# Mutating a minibinder against a Pseudomonas nuclear transport factor 2 family protein

The target is a nuclear transport factor 2 family protein from Pseudomonas.

Target sequence: MNTTEQIESTIRALENKRYDAVMNKNLEELAKLAHPKLSYAHSSGGVDTLEEYLQKINTGFYVYKKIEHPIDSFTILNNIVLVRGEMNGEIIVGGEKKTLKNKTLTVWVYIAEEWRFLSYQPTPTIRMPFIS

Starting binder: QSSNKAVEQLIAFLRRLARVYKDNGRTEDGFEVLKKLIKKIPPGYPKIREEVLREIKEFLESR

Here is the predicted structure of the unmutated complex.
């Protein structure tokens, strides 16, 4: 097992952990995985800080029901990994059900001997006129 | 409506988040959470503000 394969295996496991954490409302685990400077974009165009994102999950403003999150590719550059994949499934936003179909970019950074979740950017693959 | 309750719940959540970071060897990250929090505490919460300032001092001294 070489460094590239080890990094990809580690990041794949971390991606599974972060999605499991949001679906189970495990805010402590999600906070531990995240970099404090997390920038979390939504397909609606809004961008949350780590604290805003966690609080919206905490209050039930965001609810993640069932999310499929296959990985398409990794780009490893020094202490950064770019993960391209998908985020598809059902969520609740402000009490309203939404269907997500997104291509995604996720950024992980290696700092203090651990990988930290730094950034998330979706691109919708289905356009819906009244979805925020 | 219950804006005071919502404010107190947010403050309690952010204080807990800072503690999670400290307890996991990430005291600097916890300190940054508390610094952001102190700037957002409304004027009607002087006791909570004093508690957060003491936590900030605790985090600084443990770095």
């Amino acid at each position: 097992m070489n460094t590239t394969e080890q990094i990809e295996s580690t990041i794949r496991a971390l991606e599974n952990k972060r999605y499991d954490a949001v679906m189970n409302k495990n805010l402590e685990e999600l906070a531990k995985l995240a970099h404090p400077k997390l920038s979390y974009a939504h397909s609606s165009g809004g961008v949350d800080t780590l604290e805003e994102y966690l609080q919206k999950i905490n209050t039930g403003f965001y609810v993640y029901k069932k999310i499929e999150h296959p990985i398409d590719s990794f780009t490893i550059l020094n202490n950064i990994v770019l993960v391209r994949g998908e985020m598809n499934g059902e969520i609740i936003v402000g009490g309203e059900k939404k269907t997500l179909k997104n291509k995604t970019l996720t950024v992980w950074v290696y700092i203090a001997e651990e990988w930290r979740f730094l950034s998330y950017q979706p691109t919708p693959t289905i356009r819906m006129p009244f979805i925020s | 409506q219950s804006s005071n309750k919502a404010v107190e719940q947010l403050i309690a959540f952010l204080r807990r988040l800072a503690r999670v970071y400290k307890d996991n060897g990430r005291t600097e990250d916890g300190f940054e959470v508390l610094k952001k929090l102190i700037k957002k505490i409304p004027p009607g919460y002087p006791k909570i503000r004093e508690e957060v300032l003491r936590e900030i001092k605790e985090f600084l001294e443990s770095r």

Every structure and every effect on binding below comes from computer prediction, and none has been measured.

## Design 1

F13Y + L17S + K36Q is predicted to bind far worse than its parent, the starting binder. In the parent, binder F13 lies against target L27, L54, Q55 and N58, L17 touches target L54, and K36 forms a salt bridge with target E51. The mutations make a greasy patch more polar and remove that charge pair, and either could hurt. The variant has no reliable docked structure, so its own contacts are unknown.

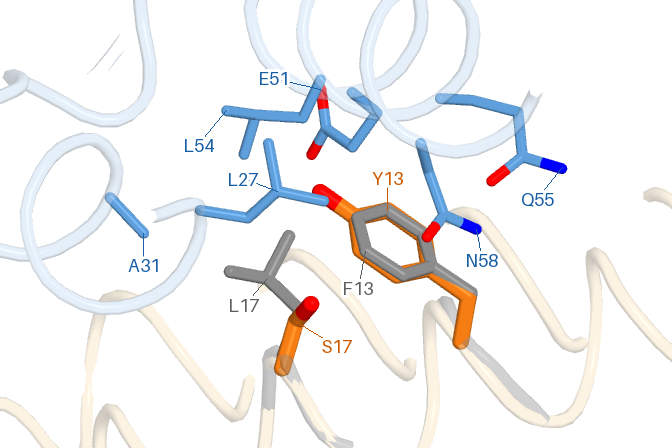
F13Y and L17S overlaid on the parent's pose near target L27, E51 and L54, with old side chains gray, new ones orange and target residues blue. Throughout, dashed lines are the polar contacts of just the one model drawn; a bond that most other predictions lack is treated as absent in the text.

## Design 2

F13H + N24D + V33T gives a large predicted loss. Histidine keeps a ring at binder position 13, but a smaller, more polar one that probably suits target L27 and L54 less well. Binder N24 touches target K32, so aspartate could in principle pair with it, while V33 only grazes target E51. No dependable pose emerges to show whether that pair forms.

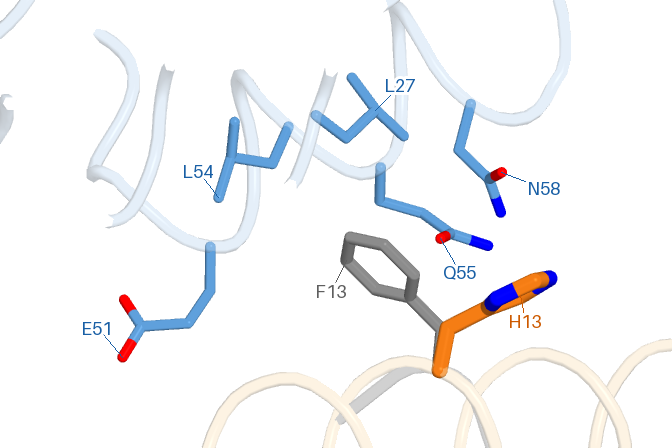
F13H overlaid on the parent's pose, with target L27, L54, Q55 and N58.

## Design 3

With F13L + L17K + V20D + Y21Q, the modelled interaction gets much weaker, and the binding position becomes uncertain. Charges replace binder L17, which touches target L54, and V20, which sits against target E28 and might repel it as an aspartate. The binder also gives up the F13 ring and Y21, which contacts target A31 and L50 and hydrogen bonds to the A31 backbone.

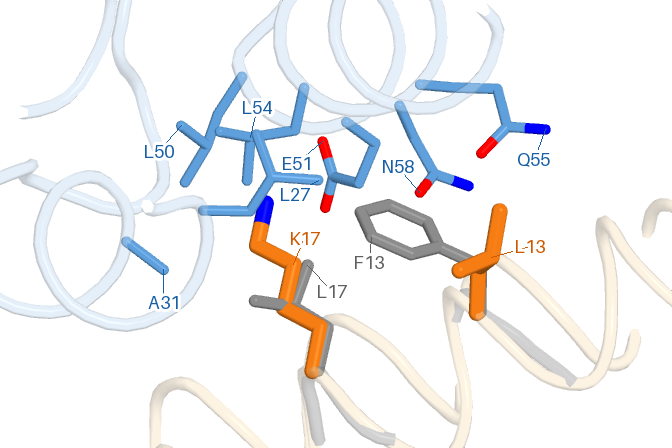
F13L and L17K overlaid on the parent's pose, with target L27, L50, E51 and L54.

## Design 4

L17H + N24Y + R26W is a much poorer predicted binder. The parent's loop residue R26 hydrogen bonds to the backbone of target K32 and A34, though it also lies against the like-charged target R116. Tryptophan removes that repulsion along with the arginine's hydrogen-bonding group. Rings also replace binder L17 and N24, beside target L54 and K32, and with no trustworthy pose the effects cannot be separated.

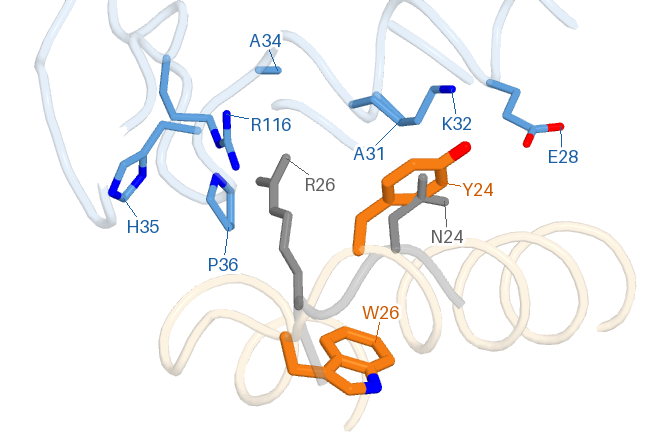
R26W and N24Y overlaid on the parent's pose, with target K32, A34, P36 and R116.

## Design 5

L10Y + Y21A + N24P brings a steep predicted loss and cannot be placed reliably. Binder L10, against target Q55, grows bulkier, while alanine strips away the ring that reaches target A31 and L50. Proline at binder position 24 lacks a backbone NH and may disturb the end of the first helix.

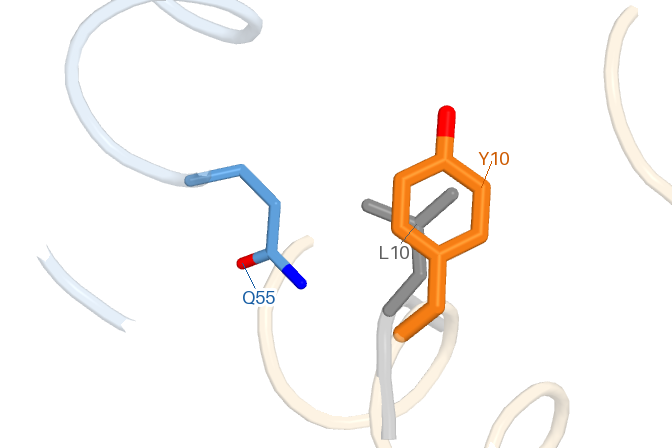
L10Y overlaid on the parent's pose beside target Q55.

## Design 6

L10F + L14A + D29E + V33A is predicted to bind worse. Binder L14 rests against target E51 and V33 brushes it, so the alanines probably thin out the packing there. The other mutations enlarge the side chains facing target Q55 and P36. The docking is too uncertain to confirm any of this.

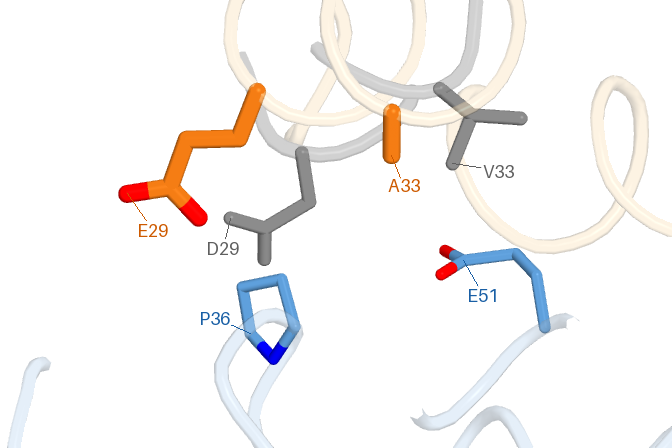
D29E and V33A, shown with target P36 and E51.

## Design 7

The modelled interaction weakens with V20N + Y21F + R26F, again without a convincing pose. Phenylalanine side chains cannot make the hydrogen bonds that binder Y21 and R26 donate to the target backbone at A31, K32 and A34. That may contribute, as may swapping valine for asparagine, a polar residue that is also poor in helices, beside target E28.

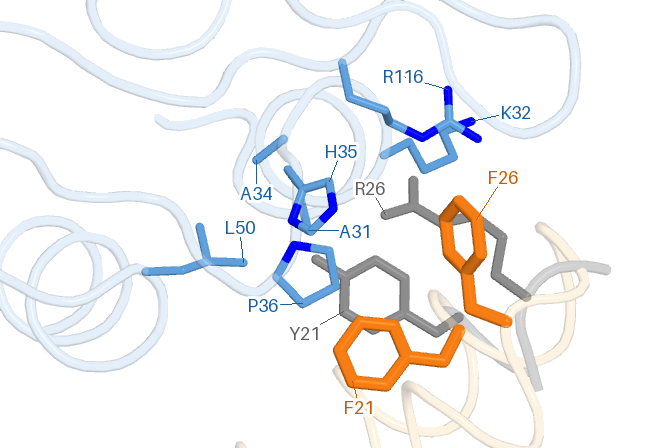
R26F and Y21F overlaid on the parent's pose, with target A31, K32, A34 and R116.

## Design 8

Y21R + N24D + D29S is a far poorer predicted binder. Arginine brings a charge to where the binder's tyrosine meets the nonpolar target A31 and L50, and serine shortens the side chain touching target P36. N24D again offers target K32 a partner, but no credible complex results.

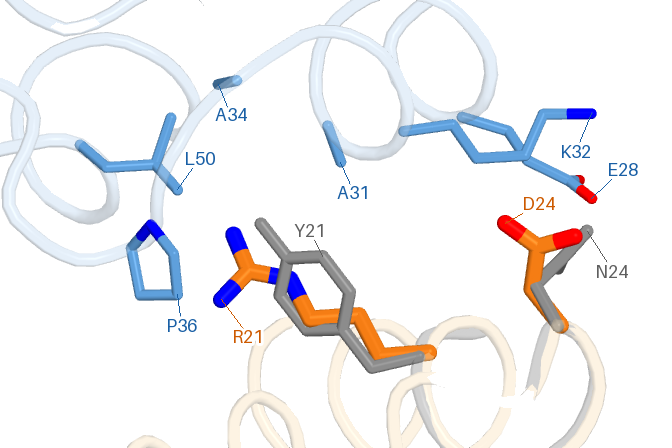
Y21R and N24D overlaid on the parent's pose, with target A31, K32 and L50.

## Design 9

For L10Q + L14K + Y21N + R26M, the prediction is a large loss. The binder's first helix trades its leucines facing target Q55 and E51 for polar residues, and loses the Y21 ring and the R26 hydrogen-bonding group. A lysine could pair with target E51, but the pose is unresolved. Lost nonpolar surface is a plausible cause.

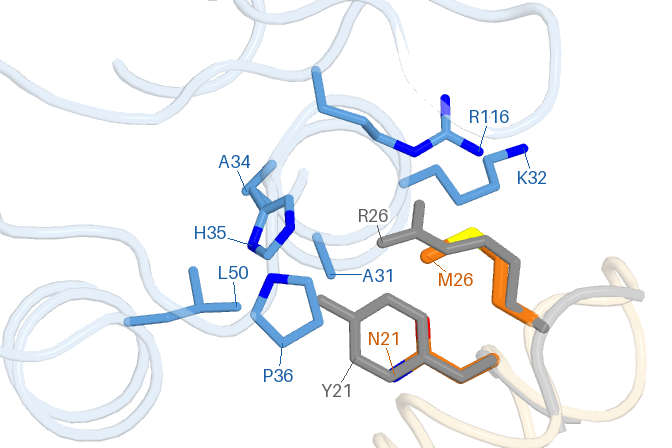
R26M and Y21N overlaid on the parent's pose, with target A31, K32, L50 and R116.

## Design 10

F13Q + Y21T + R26A is predicted to bind much worse and finds no settled position. Three large binder side chains shrink or turn polar together: those facing target L27 and L54, A31 and L50, and K32 and A34. Probably too little is left to hold the binder there. The starting binder remains the parent.

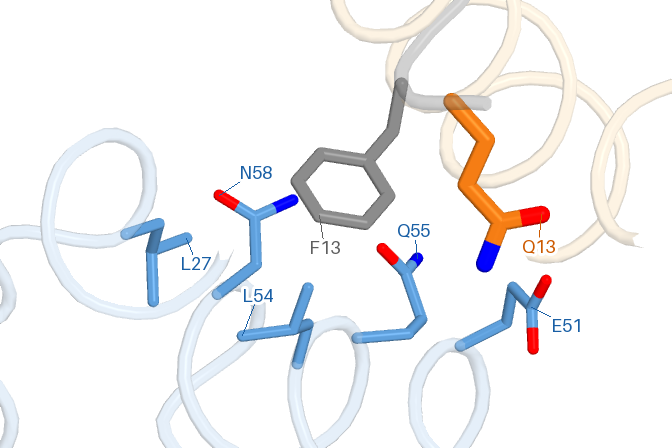
F13Q overlaid on the parent's pose, with target L27, L54, Q55 and N58.

## Design 11

L10Q + R16M + R26W is predicted to bind far better and becomes the parent. Binder R16 has no consistent target contact, whereas M16 lies against target L27 and E28, adding nonpolar surface. W26 gives up the arginine's backbone hydrogen bonds and nestles among target H35, P36, I111 and R116, with no charge repulsion. Q10 only skims target Q55, N58 and T59.

Elsewhere, binder Q9 gains hydrogen bonds to target N58. Binder L17 leaves target L54, V20 leaves E28, and Y21 loses its bond to the A31 backbone.

R26W and L10Q also appear in designs 4 and 9 respectively, so neither guarantees a gain. R16M is the new ingredient, but it is not tested alone.

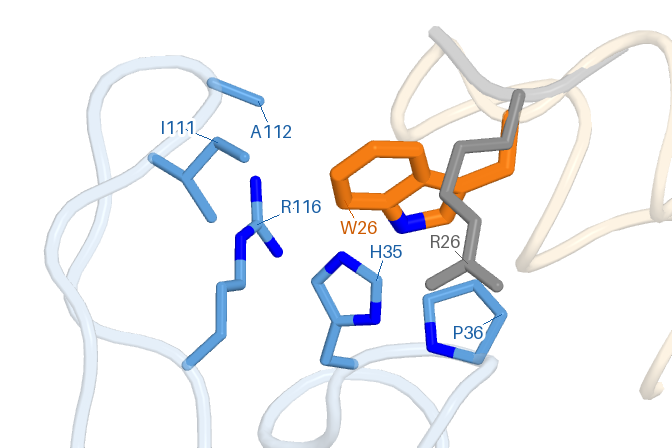
R26W with the old binder overlaid on the new pose, among target H35, P36, I111 and R116.

## Design 12

With L17I + R19Y + D29N, the modelled interaction becomes far weaker. Binder R19 forms a salt bridge with target E28 in the parent, and Y19 makes no lasting contact. I17 touches target L54 in place of E51, and N29 stays on target P36. Binder Y21 gains a hydrogen bond to target E51, but Q9 loses its hold on target N58. The missing salt bridge and N58 bonds are the likeliest costs.

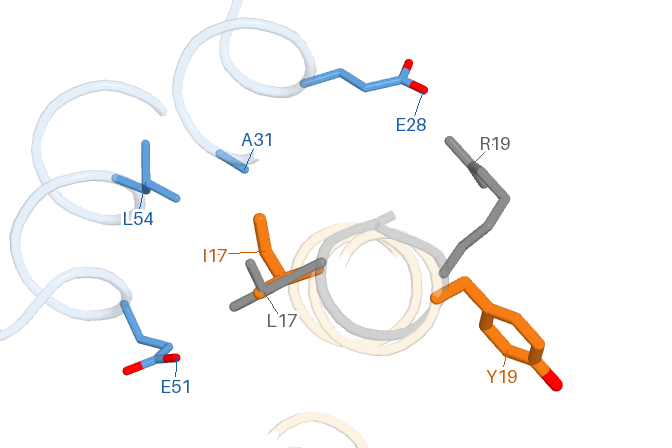
L17I and R19Y, shown with target E28, A31, E51 and L54.

## Design 13

F13Y + M16L + D29N produces a large predicted loss. Binder Y13 keeps the phenylalanine's contacts and adds a hydrogen bond to the backbone of target E51, while N24 gains one to target R116. However, the shorter, branched L16 touches target E28 without reaching L27, and Q9 loses its bond to the target N58 side chain.

N29 still touches target P36. D29N is shared with design 12, so the lost charge may matter, though these contacts do not show why.

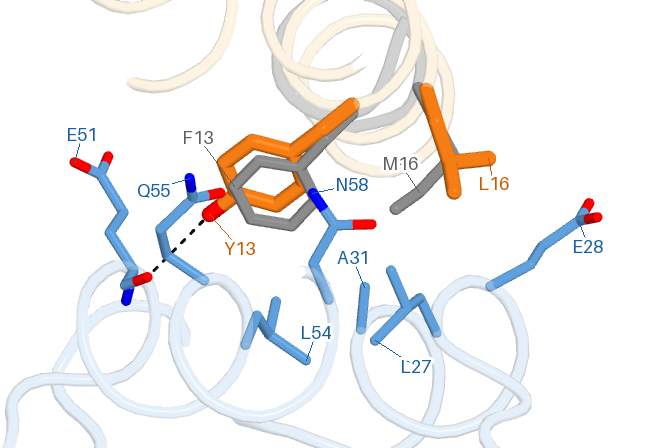
F13Y and M16L, shown with target L27, E28, E51 and L54.

## Design 14

A6E + F13M + S62A is a better predicted binder, and all three mutations carry forward. Binder M13 keeps target L54, Q55 and N58 but lets go of L27. Neither position 6 nor 62 contacts the target consistently, before or after.

The backbones of binder Q9 and Q10 now hydrogen bond to target N58 and Q55 respectively, and Q10 settles against target T59. A flexible methionine may let the helix sit closer, although indirect effects of the other mutations remain possible.

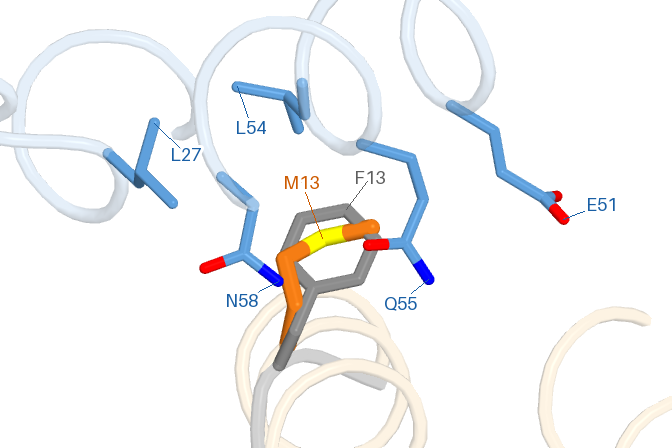
F13M, shown with target L27, L54, Q55 and N58.

## Design 15

Q9K + Y21L + T27I + K36R gives a predicted gain and takes over as the parent. Binder K9 keeps the hydrogen bonds involving its own backbone and that of target N58, but loses the bond between side chains and sits near the like-charged target K25. L21 keeps the tyrosine's contact with target P36 and gives up L50, which binder L17 now reaches. R36 preserves the salt bridge to target E51, and position 27 stays out of steady contact.

Binder D29 also gains a salt bridge with target K37. That bridge and the repacking around L50 may outweigh the costs at position 9.

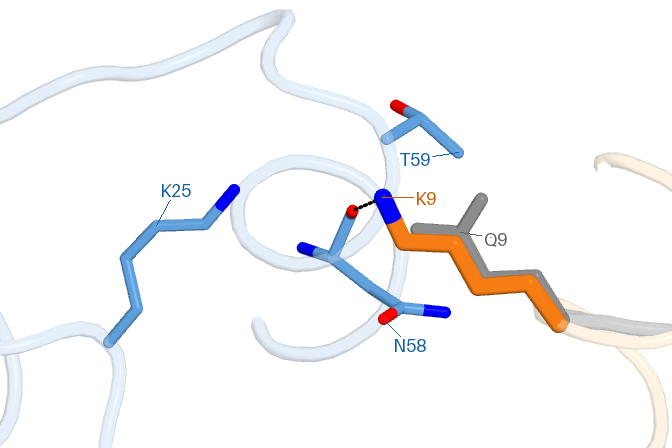
Q9K, shown with target K25, N58 and T59.

## Design 16

E6F + M13D + V20P is predicted to bind far worse, with no reliable placement on the target. Aspartate puts a charge where binder M13 covers target L54. Proline probably distorts the helix where binder V20 meets target A31 and K32. Binder E6 only brushes target T59, making its replacement a less obvious suspect.

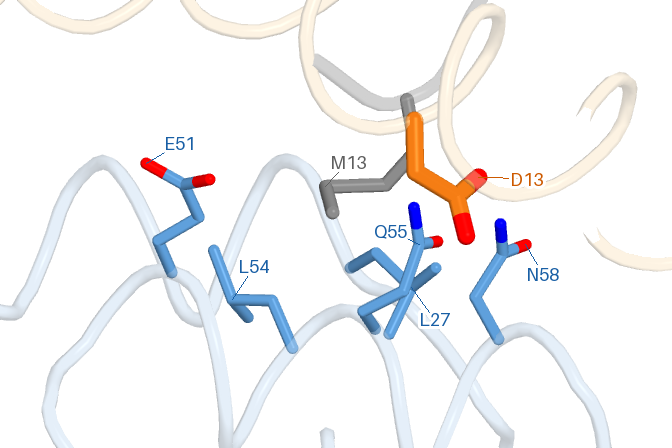
M13D overlaid on the parent's pose, with target L27, L54, Q55 and N58.

## Design 17

K9Y + Q10S + W26I makes the modelled interaction much weaker, and the binder moves to a different pose. In the parent, these positions hold target N58, Q55 and T59 at one end and P36 and R116 at the other. Now Y9 meets target S43, T123 and P124, S10 grazes T123, and I26 lies against L77, N78 and I80. Changing both ends together probably undoes the original fit.

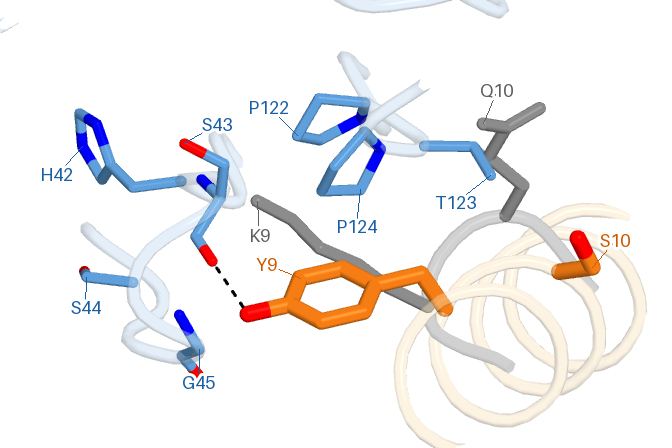
K9Y and Q10S with the old binder overlaid on the new pose, near target S43, T123 and P124.

## What the predictions favor

Design 15 is the best overall, with a confidently modelled interface and far better predicted binding than the start. It carries A6E + Q9K + L10Q + F13M + R16M + Y21L + R26W + T27I + K36R + S62A.

Final binder: QSSNKEVEKQIAMLRMLARVLKDNGWIEDGFEVLKRLIKKIPPGYPKIREEVLREIKEFLEAR

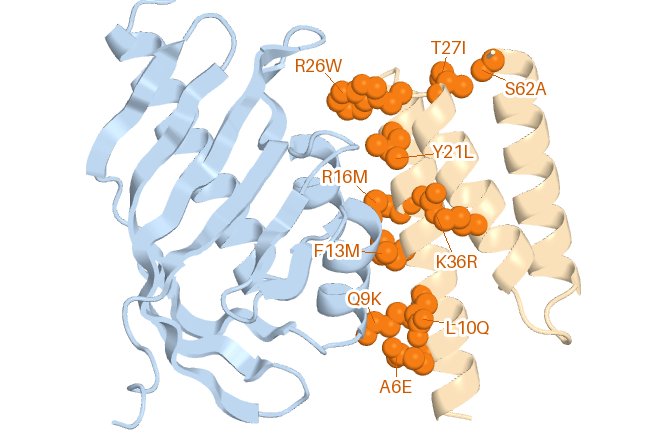
The final complex, with the target pale blue, the binder pale orange and side chains that differ from the start as orange spheres.

Since every design changes several residues, these preferences are inferences. The predictions favor a nonpolar face on the binder's first helix. M13 covers target L54, Q55 and N58, M16 reaches L27, E28 and A31, and L14 and L17 cover the stretch around L50, E51 and L54. V20 meets target A31 and K32, and L21 meets P36. Shape seems to matter too, as the variants with L13, L16 or I17 all lose.

At one end, binder K9 and Q10 hydrogen bond to target N58 and Q55, largely through backbone atoms. At the other, the large, uncharged ring of W26 lies against target P36 and R116. Around this core, the predictions favor complementary charges: binder R19 with target E28, D29 with K37, and R36 with E51.

They argue against polar or charged residues at binder positions 13, 17, 20 and 21, proline in the first helix, and removing those salt bridges. Extra hydrogen bonds, as in design 13, do not by themselves make a better predicted binder.